A minibinder against the repressor YtrA, edit by edit

The target was the HTH-type transcriptional repressor YtrA from Eubacteriales: MIILDYNDKRPIYEQIVDKMQALIAGGVLEPDSKLPSVRSLAVELSINPNTIQRAYSELERSGFIYSVKGRGNFVRADEHLKEKQQNKLLRALEKQLITCREQGITRENIISSVDKVYEKREDSRSADAPQGSDGTDLHEEVQDD

The starting design was a 63-residue minibinder: MNKDRPVDEFAGTVTLGQLYRRLNAFLVRGWARPKLKKAGGEADAERIRKKAAEMWKEAQKYL

Modelled complex:
């Protein structure tokens, strides 16, 4: 039992913020990379531009991106962001663990779940081929122009 | 306007899972496209495409 977004009552902009923070802190997006404009991302996601604007404003306020007037928004280079994101994740985990304990989930069941998550990383190296006819297709997600 | 509905007011357009996958793809594409336009040859372009594929795979860990 893991997913804290299992009961997802949060506003969409907060969910976008959390996702972007994880990508930036995880190093998926390189420092100083340019982010899509508010308008283009809103079109891509079929979301109100105001929602994207709120997400970008929160990302800037929390120190994950910076804005350059007339040029857009960029990923911020900051060594402390990774530590802050890790601590945020650990706090969220503790919150979920408290809920699990209140619902009677035993310590042993929690540890078993942790072991499964970390064991799957080790055991699934040779079995990363999902049952799909085309698992190498990036055409529609990563287009050249 | 209601957060209990799908993220798109047009029913059935995007779910939360689709939202995250489209976000990941759009970000990786935004990183790759300008670099591919400025690539200094086919070997350089191939390196950029492989990096984009790795970024995409890595981003999927955060779905």
């Amino acid at each position: 039992m893991i997913i804290l977004d299992y009961n997802d009552k949060r506003p969409i902009y907060e969910q976008i913020v959390d996702k972007m923070q994880a990508l930036i802190a995880g190093g998926v997006l390189e420092p100083d990379s340019k982010l899509p404009s508010v308008r283009s991302l809103a079109v891509e996601l079929s979301i109100n531009p105001n929602t994207i604007q709120r997400a970008y404003s929160e990302l800037e306020r929390s120190g994950f991106i910076y804005s350059v007037k007339g040029r857009g928004n960029f990923v911020r280079a900051d060594e402390h962001l990774k530590e802050k994101q890790q601590n945020k994740l650990l706090r969220a985990l503790e919150k979920q663990l408290i809920t699990c304990r209140e619902q009677g989930i035993t310590r042993e069941n929690i540890i078993s779940s942790v072991d499964k998550v970390y064991e799957k990383r080790e055991d699934s190296r040779s079995a990363d081929a999902p049952q799909g006819s085309d698992g190498t297709d990036l055409h529609e997600e990563v287009q050249d122009d | 306007m209601n957060k209990d509905r799908p993220v798109d007011e047009f029913a059935g357009t995007v779910t939360l899972g689709q939202l995250y996958r489209r976000l990941n793809a759009f970000l990786v594409r935004g990183w790759a496209r300008p670099k591919l336009k400025k690539a200094g040859g086919e070997a350089d372009a191939e390196r950029i495409r492989k990096k984009a594929a790795e970024m995409w795979k890595e981003a999927q860990k955060y779905l």

In the starting model, the binder's first helix lay across a hydrophobic patch formed by target Met20, Leu29, Pro36, Leu41 and Leu45, bordered by the polar Gln15, Lys19 and Glu44. Its second helix reached target Ala22, Leu23, Val28 and Glu30. All structures and binding outcomes here were predicted, and none was measured.

The first variant carried R33N, which shortened a first-helix arginine that rested against target Asp145. Predicted affinity went down. The variant could not be placed on the target with confidence, so there were no new contacts to explain the loss, and Arg33 stayed.

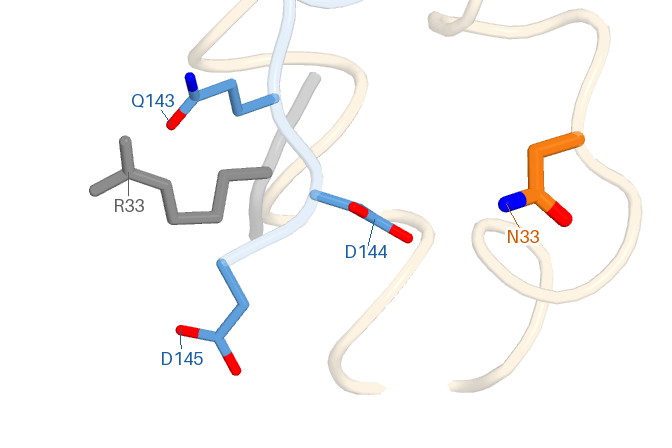
R33N on the earlier pose near target Gln143, Asp144 and Asp145, with the old side chain gray, the new one orange and target residues blue. These views use one predicted model apiece and draw its polar contacts as dashes; the text counts only contacts that most of the models share.

The next variant combined K3E and A59L. Binder Lys3 sat in a loop with no lasting target contact, while Ala59, on the second helix, grazed target Lys19, Leu23 and Val28. In predicted binding, the pair underperformed the starting design. No reliable pose emerged, and the cost of the charge reversal could not be separated from that of the larger side chain. Neither edit was kept.

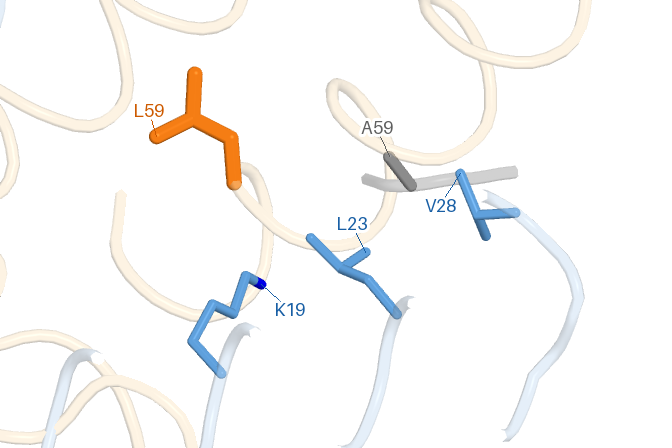
A59L on the earlier pose, beside target Lys19, Leu23 and Val28.

F26Y added a hydroxyl to a first-helix ring that lay against target Pro36, Ser40, Leu41 and Glu44. The prediction made it a likely setback, and Phe26 stayed. The model gave no trustworthy placement, so it is only an inference that this partly hydrophobic surface had no good place for a polar tip.

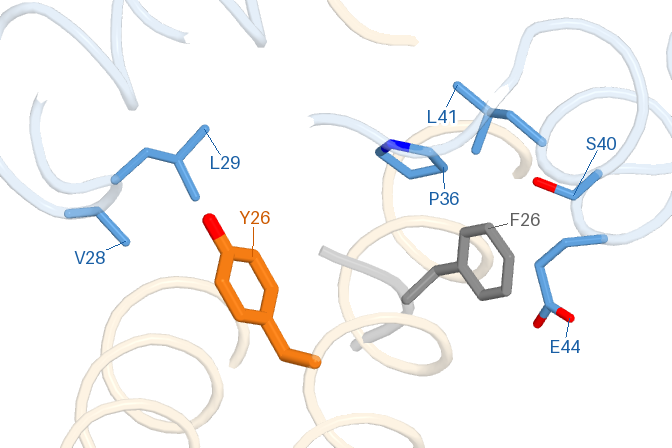
F26Y on the earlier pose, among target Pro36, Ser40, Leu41 and Glu44.

V14K was then paired with A59L. Binder Val14, on the second strand, had no consistent target contact, and Ala59 only brushed target Lys19, Leu23 and Val28. Together the edits made for a worse predicted binder and were dropped. The pose was again uncertain, and either edit could have been responsible.

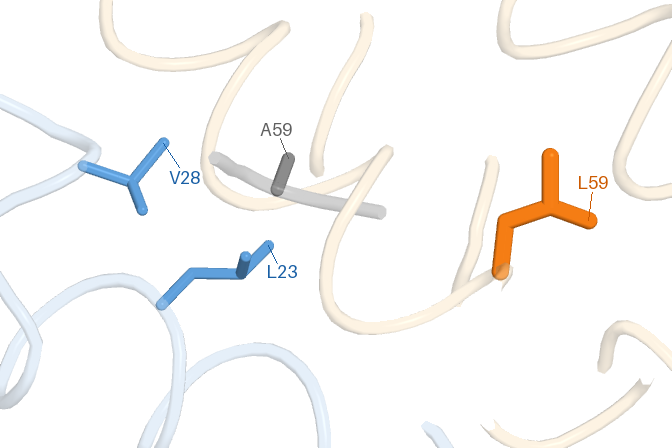
A59L on the earlier pose, beside target Leu23 and Val28.

V14I added a single carbon to that same strand residue, which had no regular partner on the target. Computed binding was about the same. Ile14 found no partner either, although the pose shifted and binder Val7 lost touch with target Ile12. A similar branched side chain seemed tolerable here, but the starting design remained the best design so far.

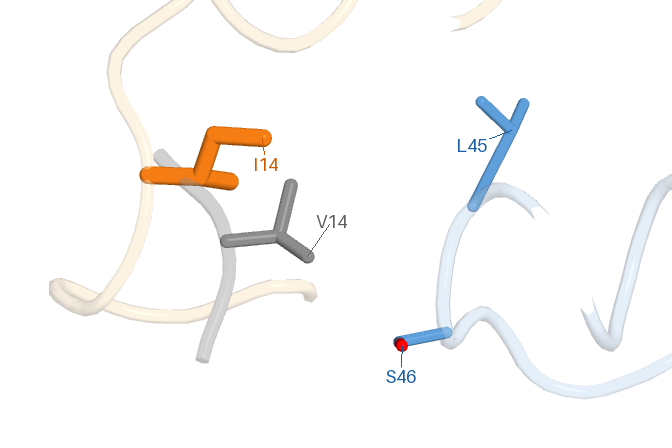
V14I with target Leu45 and Ser46.

E9T and G30F came together, one in a binder loop and the other on the first helix. Neither Glu9 nor Gly30 had held a stable contact with the target. Predicted affinity rose sharply, and this variant became the best design so far.

Thr9 now lay against target Ser46 and Ile47, and Phe30 covered target Lys34, Leu35 and Pro36. In the shifted pose, binder Arg5 hydrogen-bonded to the backbone of target Asp8 and Arg10, and binder Phe10 formed a backbone-to-backbone hydrogen bond with target Ser46. Binder Glu58 left target Val28. The new ring plausibly supplied surface that glycine could not, while threonine may have helped seat the loop, but the gain could not be divided between them.

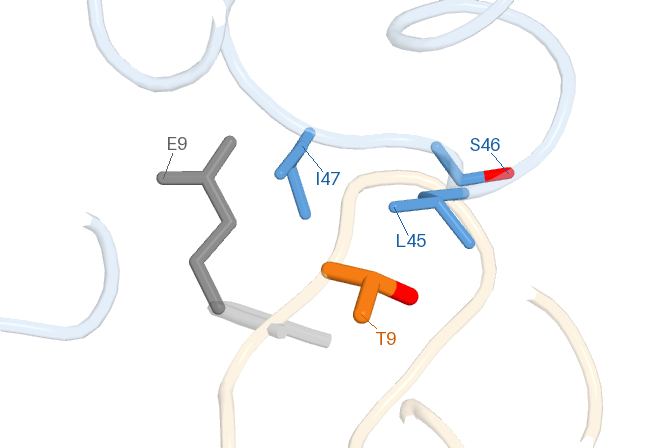
E9T beside target Leu45, Ser46 and Ile47, with the old binder laid onto the new pose.

A59L was next made alone, on the design carrying Thr9 and Phe30. There, binder Ala59 made a backbone hydrogen bond to target Lys19. The variant's modelled binding fell short of the best design so far. Leu59 reached target Leu23 and Val28, and binder Glu58 regained Val28, but the pose moved. Binder Tyr20 lost its packing against target Gln15, as did binder Leu23 against target Lys19. Extra bulk on the second helix may have levered the first out of position. Ala59 stayed.

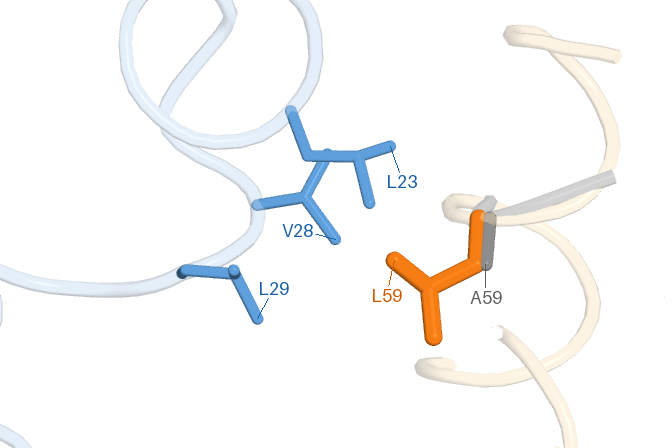
A59L beside target Leu23, Val28 and Leu29, with the old binder laid onto the new pose.

L19Y put a hydroxyl-bearing ring on the first helix, where leucine had touched target Leu45. By the prediction, it was a large setback and was not kept. Tyr19 touched target Ile12, Leu45 and Ile47, and binder Glu58 met target Val28, while binder Arg5 came away from target Lys9 and binder Leu23 from target Met20. One plausible cost was placing a hydroxyl among aliphatic side chains, which cannot replace its hydrogen bonds to water.

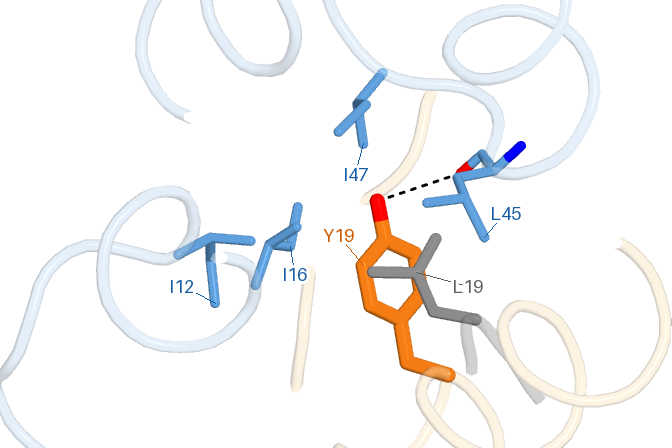
L19Y among target Ile12, Ile16, Leu45 and Ile47.

T9N replaced the loop threonine that lay on target Ser46 and Ile47. Against the target, it made for a worse predicted binder. Asn9 held no lasting contact, and the pose shifted. Binder Leu19 gained target Ile47, but binder Arg5 lost its hold on target Asp8, Lys9 and Arg10. Threonine's branched, methyl-bearing side chain probably suited Ile47 better than a polar amide did, and Thr9 was retained.

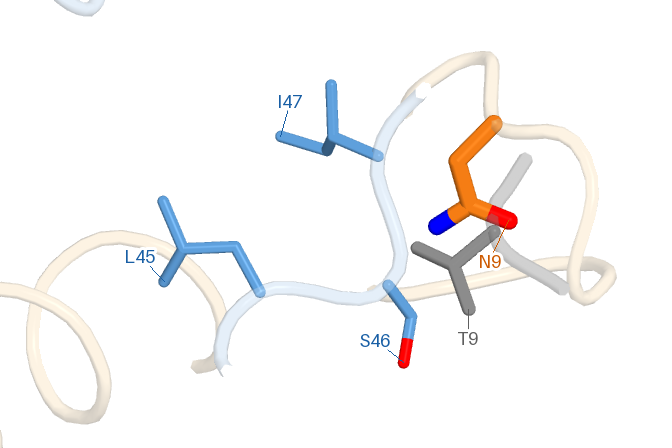
T9N beside target Leu45, Ser46 and Ile47.

L19F exchanged the binder leucine on target Leu45 for a plain aromatic ring. Computed binding was essentially unaltered, so Leu19 stayed. Phe19 spread over target Ile12, Ile16, Leu45 and Ile47, while binder Leu23 again lost target Met20. Because phenylalanine and tyrosine differ only by a hydroxyl, the comparison pointed to that group, more than to ring size, as the trouble with L19Y.

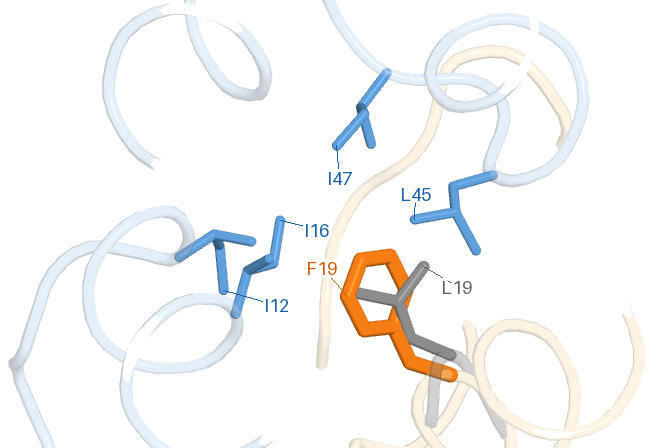
L19F among target Ile12, Ile16, Leu45 and Ile47.

F10Y altered a loop residue that lay along target Ser46, Ile47 and Asn48 and shared a backbone hydrogen bond with Ser46. Predicted affinity stayed about level. Tyr10 preserved all of these interactions, which suggested that the hydroxyl was accommodated but added little. The best design so far kept Phe10.

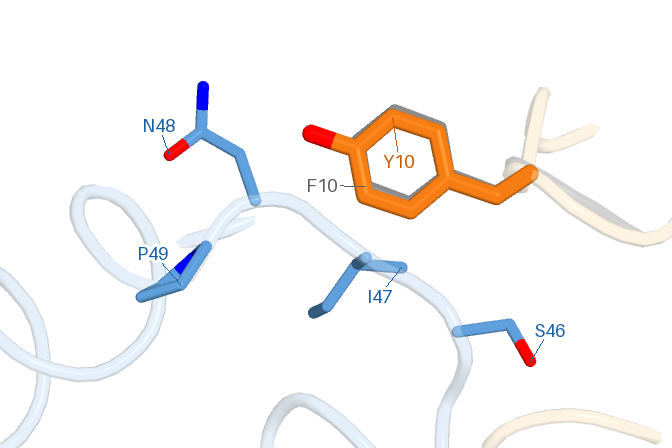
F10Y along target Ser46, Ile47, Asn48 and Pro49.

L23Y changed the binder's Leu23, which sat on the first helix among target Lys19, Met20, Leu41 and Leu45. In predicted binding, the variant greatly underperformed the best design so far and was set aside. Tyr23 kept those neighbours and added the target's own Leu23, while binder Tyr20 lost its packing against target Gln15. This hydrophobic spot probably suited a bulky ring with a polar tip poorly, even though the ring reached further.

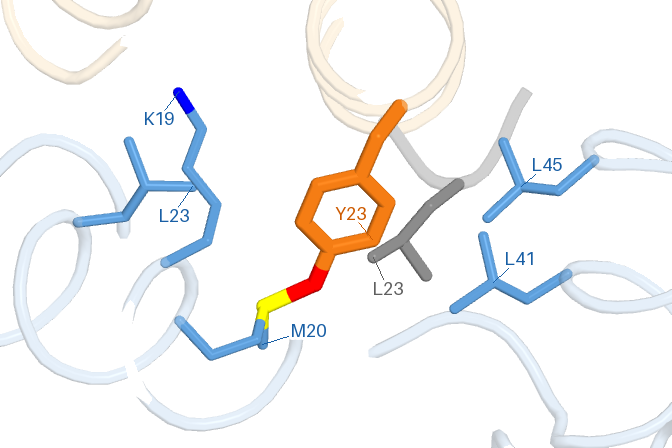
L23Y among target Lys19, Met20, Leu23, Leu41 and Leu45.

A59W put the largest side chain in place of the second-helix alanine whose backbone bonded to target Lys19. The model marked it as a major setback. Trp59 leaned on target Lys19 and Leu23, and binder Tyr20 lost its hydrogen bond to the backbone of target Gln15. As with leucine, bulk here seemed to disturb the first helix's contacts, and alanine stayed.

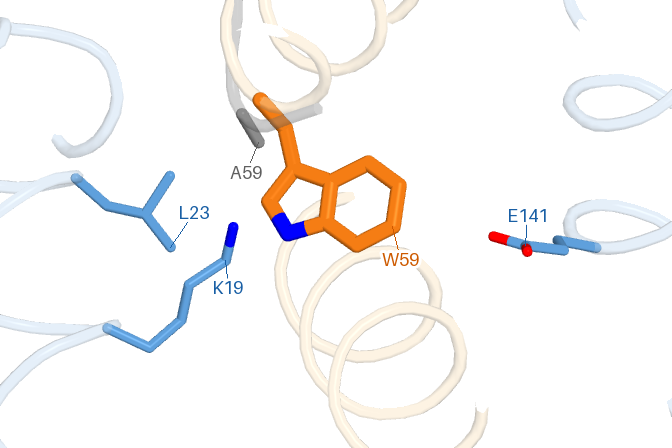
A59W near target Lys19, Leu23 and Glu141, with the old binder laid onto the new pose.

N24A trimmed a first-helix asparagine that only skimmed target Lys19 and Leu23. It made for a better predicted binder and joined E9T and G30F in the best design so far. Ala24 itself hardly reached target Leu23, but the pose shifted. Binder Glu58 and Ala59 settled onto target Val28, and binder Tyr62 onto target Gly26, while binder Tyr20 gave up its bond to the backbone of target Gln15. Alanine favors a helix more than asparagine does, and removing the amide may also have let the second helix sit closer to the target.

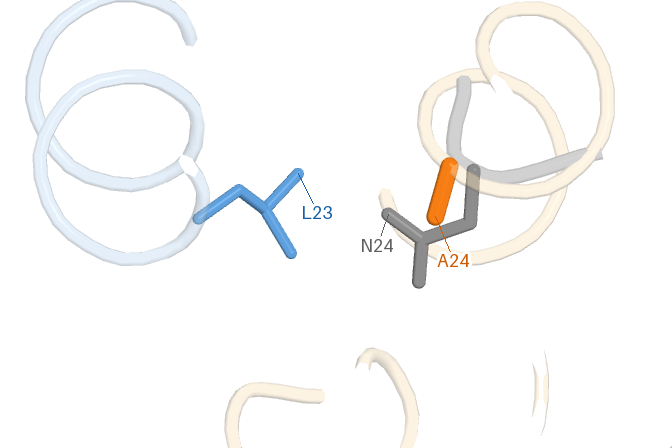
N24A beside target Leu23, with the old binder laid onto the new pose.

R5G removed a loop side chain that lay against target Lys9 and hydrogen-bonded to the backbone of target Arg10. Computed binding was weaker. Gly5 had no persistent contact, the pose moved, and binder Thr9 slipped off target Ile47. The arginine had probably tethered the loop, which glycine would also make more flexible. Arg5 was retained.

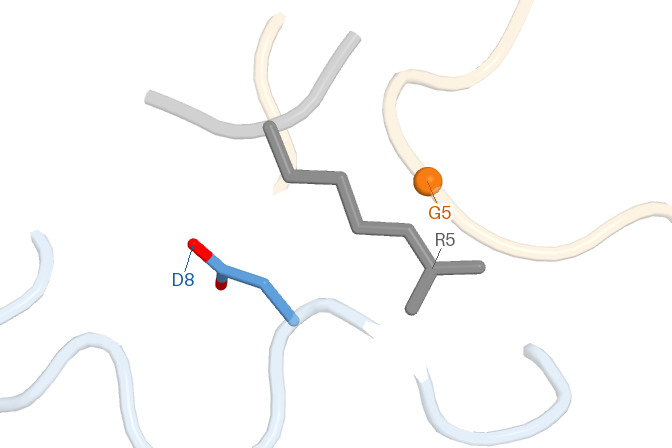
R5G near target Asp8, with the old binder laid onto the new pose.

A11G and A59G each removed a methyl group. Binder Ala11, in a loop, had only brushed target Ser46, whereas Ala59 rested on target Val28. Predicted affinity dropped steeply, and both alanines stayed. Gly11 still brushed Ser46, but Gly59 merely grazed target Leu23 and Val28. In the altered pose, binder Trp31 touched and hydrogen-bonded to target Glu30, and binder Leu23 lost target Lys19. Lost packing, a less stable helix or a looser loop could each have contributed, and neither edit was tested alone.

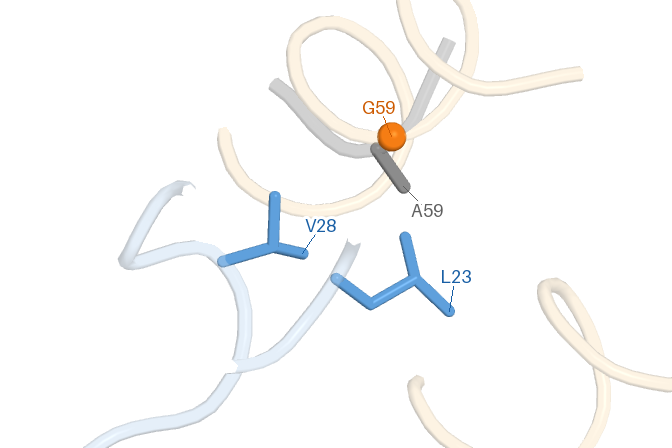
A59G beside target Leu23 and Val28.

K51Q neutralized a second-helix lysine that formed a salt bridge with target Glu30. The variant's predicted binding roughly matched the best design so far, and Lys51 stayed. Gln51 hydrogen-bonded to the same glutamate, suggesting that a neutral polar partner served about as well as a charged one.

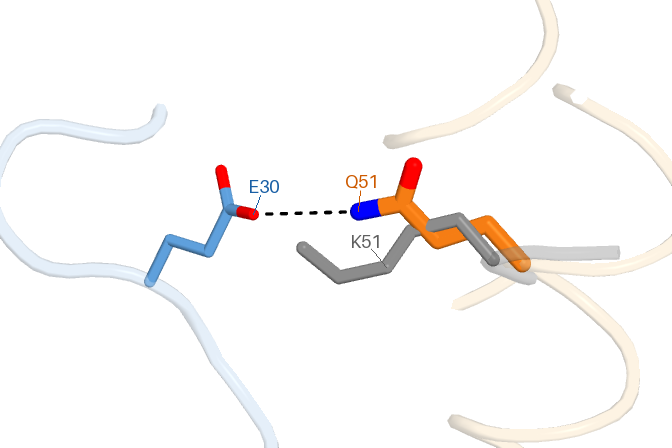
K51Q beside target Glu30.

The best design overall carried E9T, N24A and G30F and was predicted to bind far better than the start: MNKDRPVDTFAGTVTLGQLYRRLAAFLVRFWARPKLKKAGGEADAERIRKKAAEMWKEAQKYL

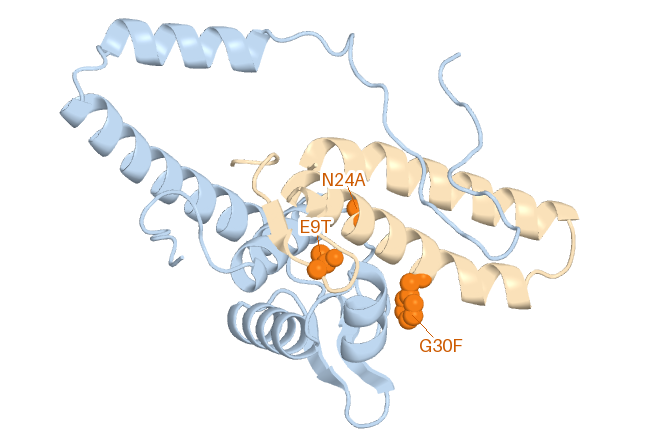
The whole final complex, with the target pale blue, the binder pale orange and side chains that differ from the start as orange spheres.

For this target, the predictions favor a first helix with a hydrophobic face. Binder Leu19, Leu23, Phe26 and Leu27 covered the patch around target Met20, Pro36, Leu41 and Leu45, and Phe30 extended that cover to target Lys34 and Leu35. Polar residues lined the rim, with binder Tyr20 at target Gln15, binder Arg22 and Arg29 at target Glu44, and lysine or glutamine at binder position 51 facing target Glu30. In the binder's loops, the predictions favor arginine at 5 to reach the target backbone, threonine at 9, and either phenylalanine or tyrosine at 10 along target Ser46 to Asn48.

They also favor alanine at binder positions 24 and 59, apparently so that binder Glu58 and Tyr62 can lie close around target Val28. They argue against tyrosine at binder positions 19, 23 and 26, bulky side chains at 59, asparagine at 9 or 33, and glycine at 5 or at 11 and 59 together. A side chain that touched more of the target did not reliably improve predicted binding, and such gains often came with contacts lost elsewhere.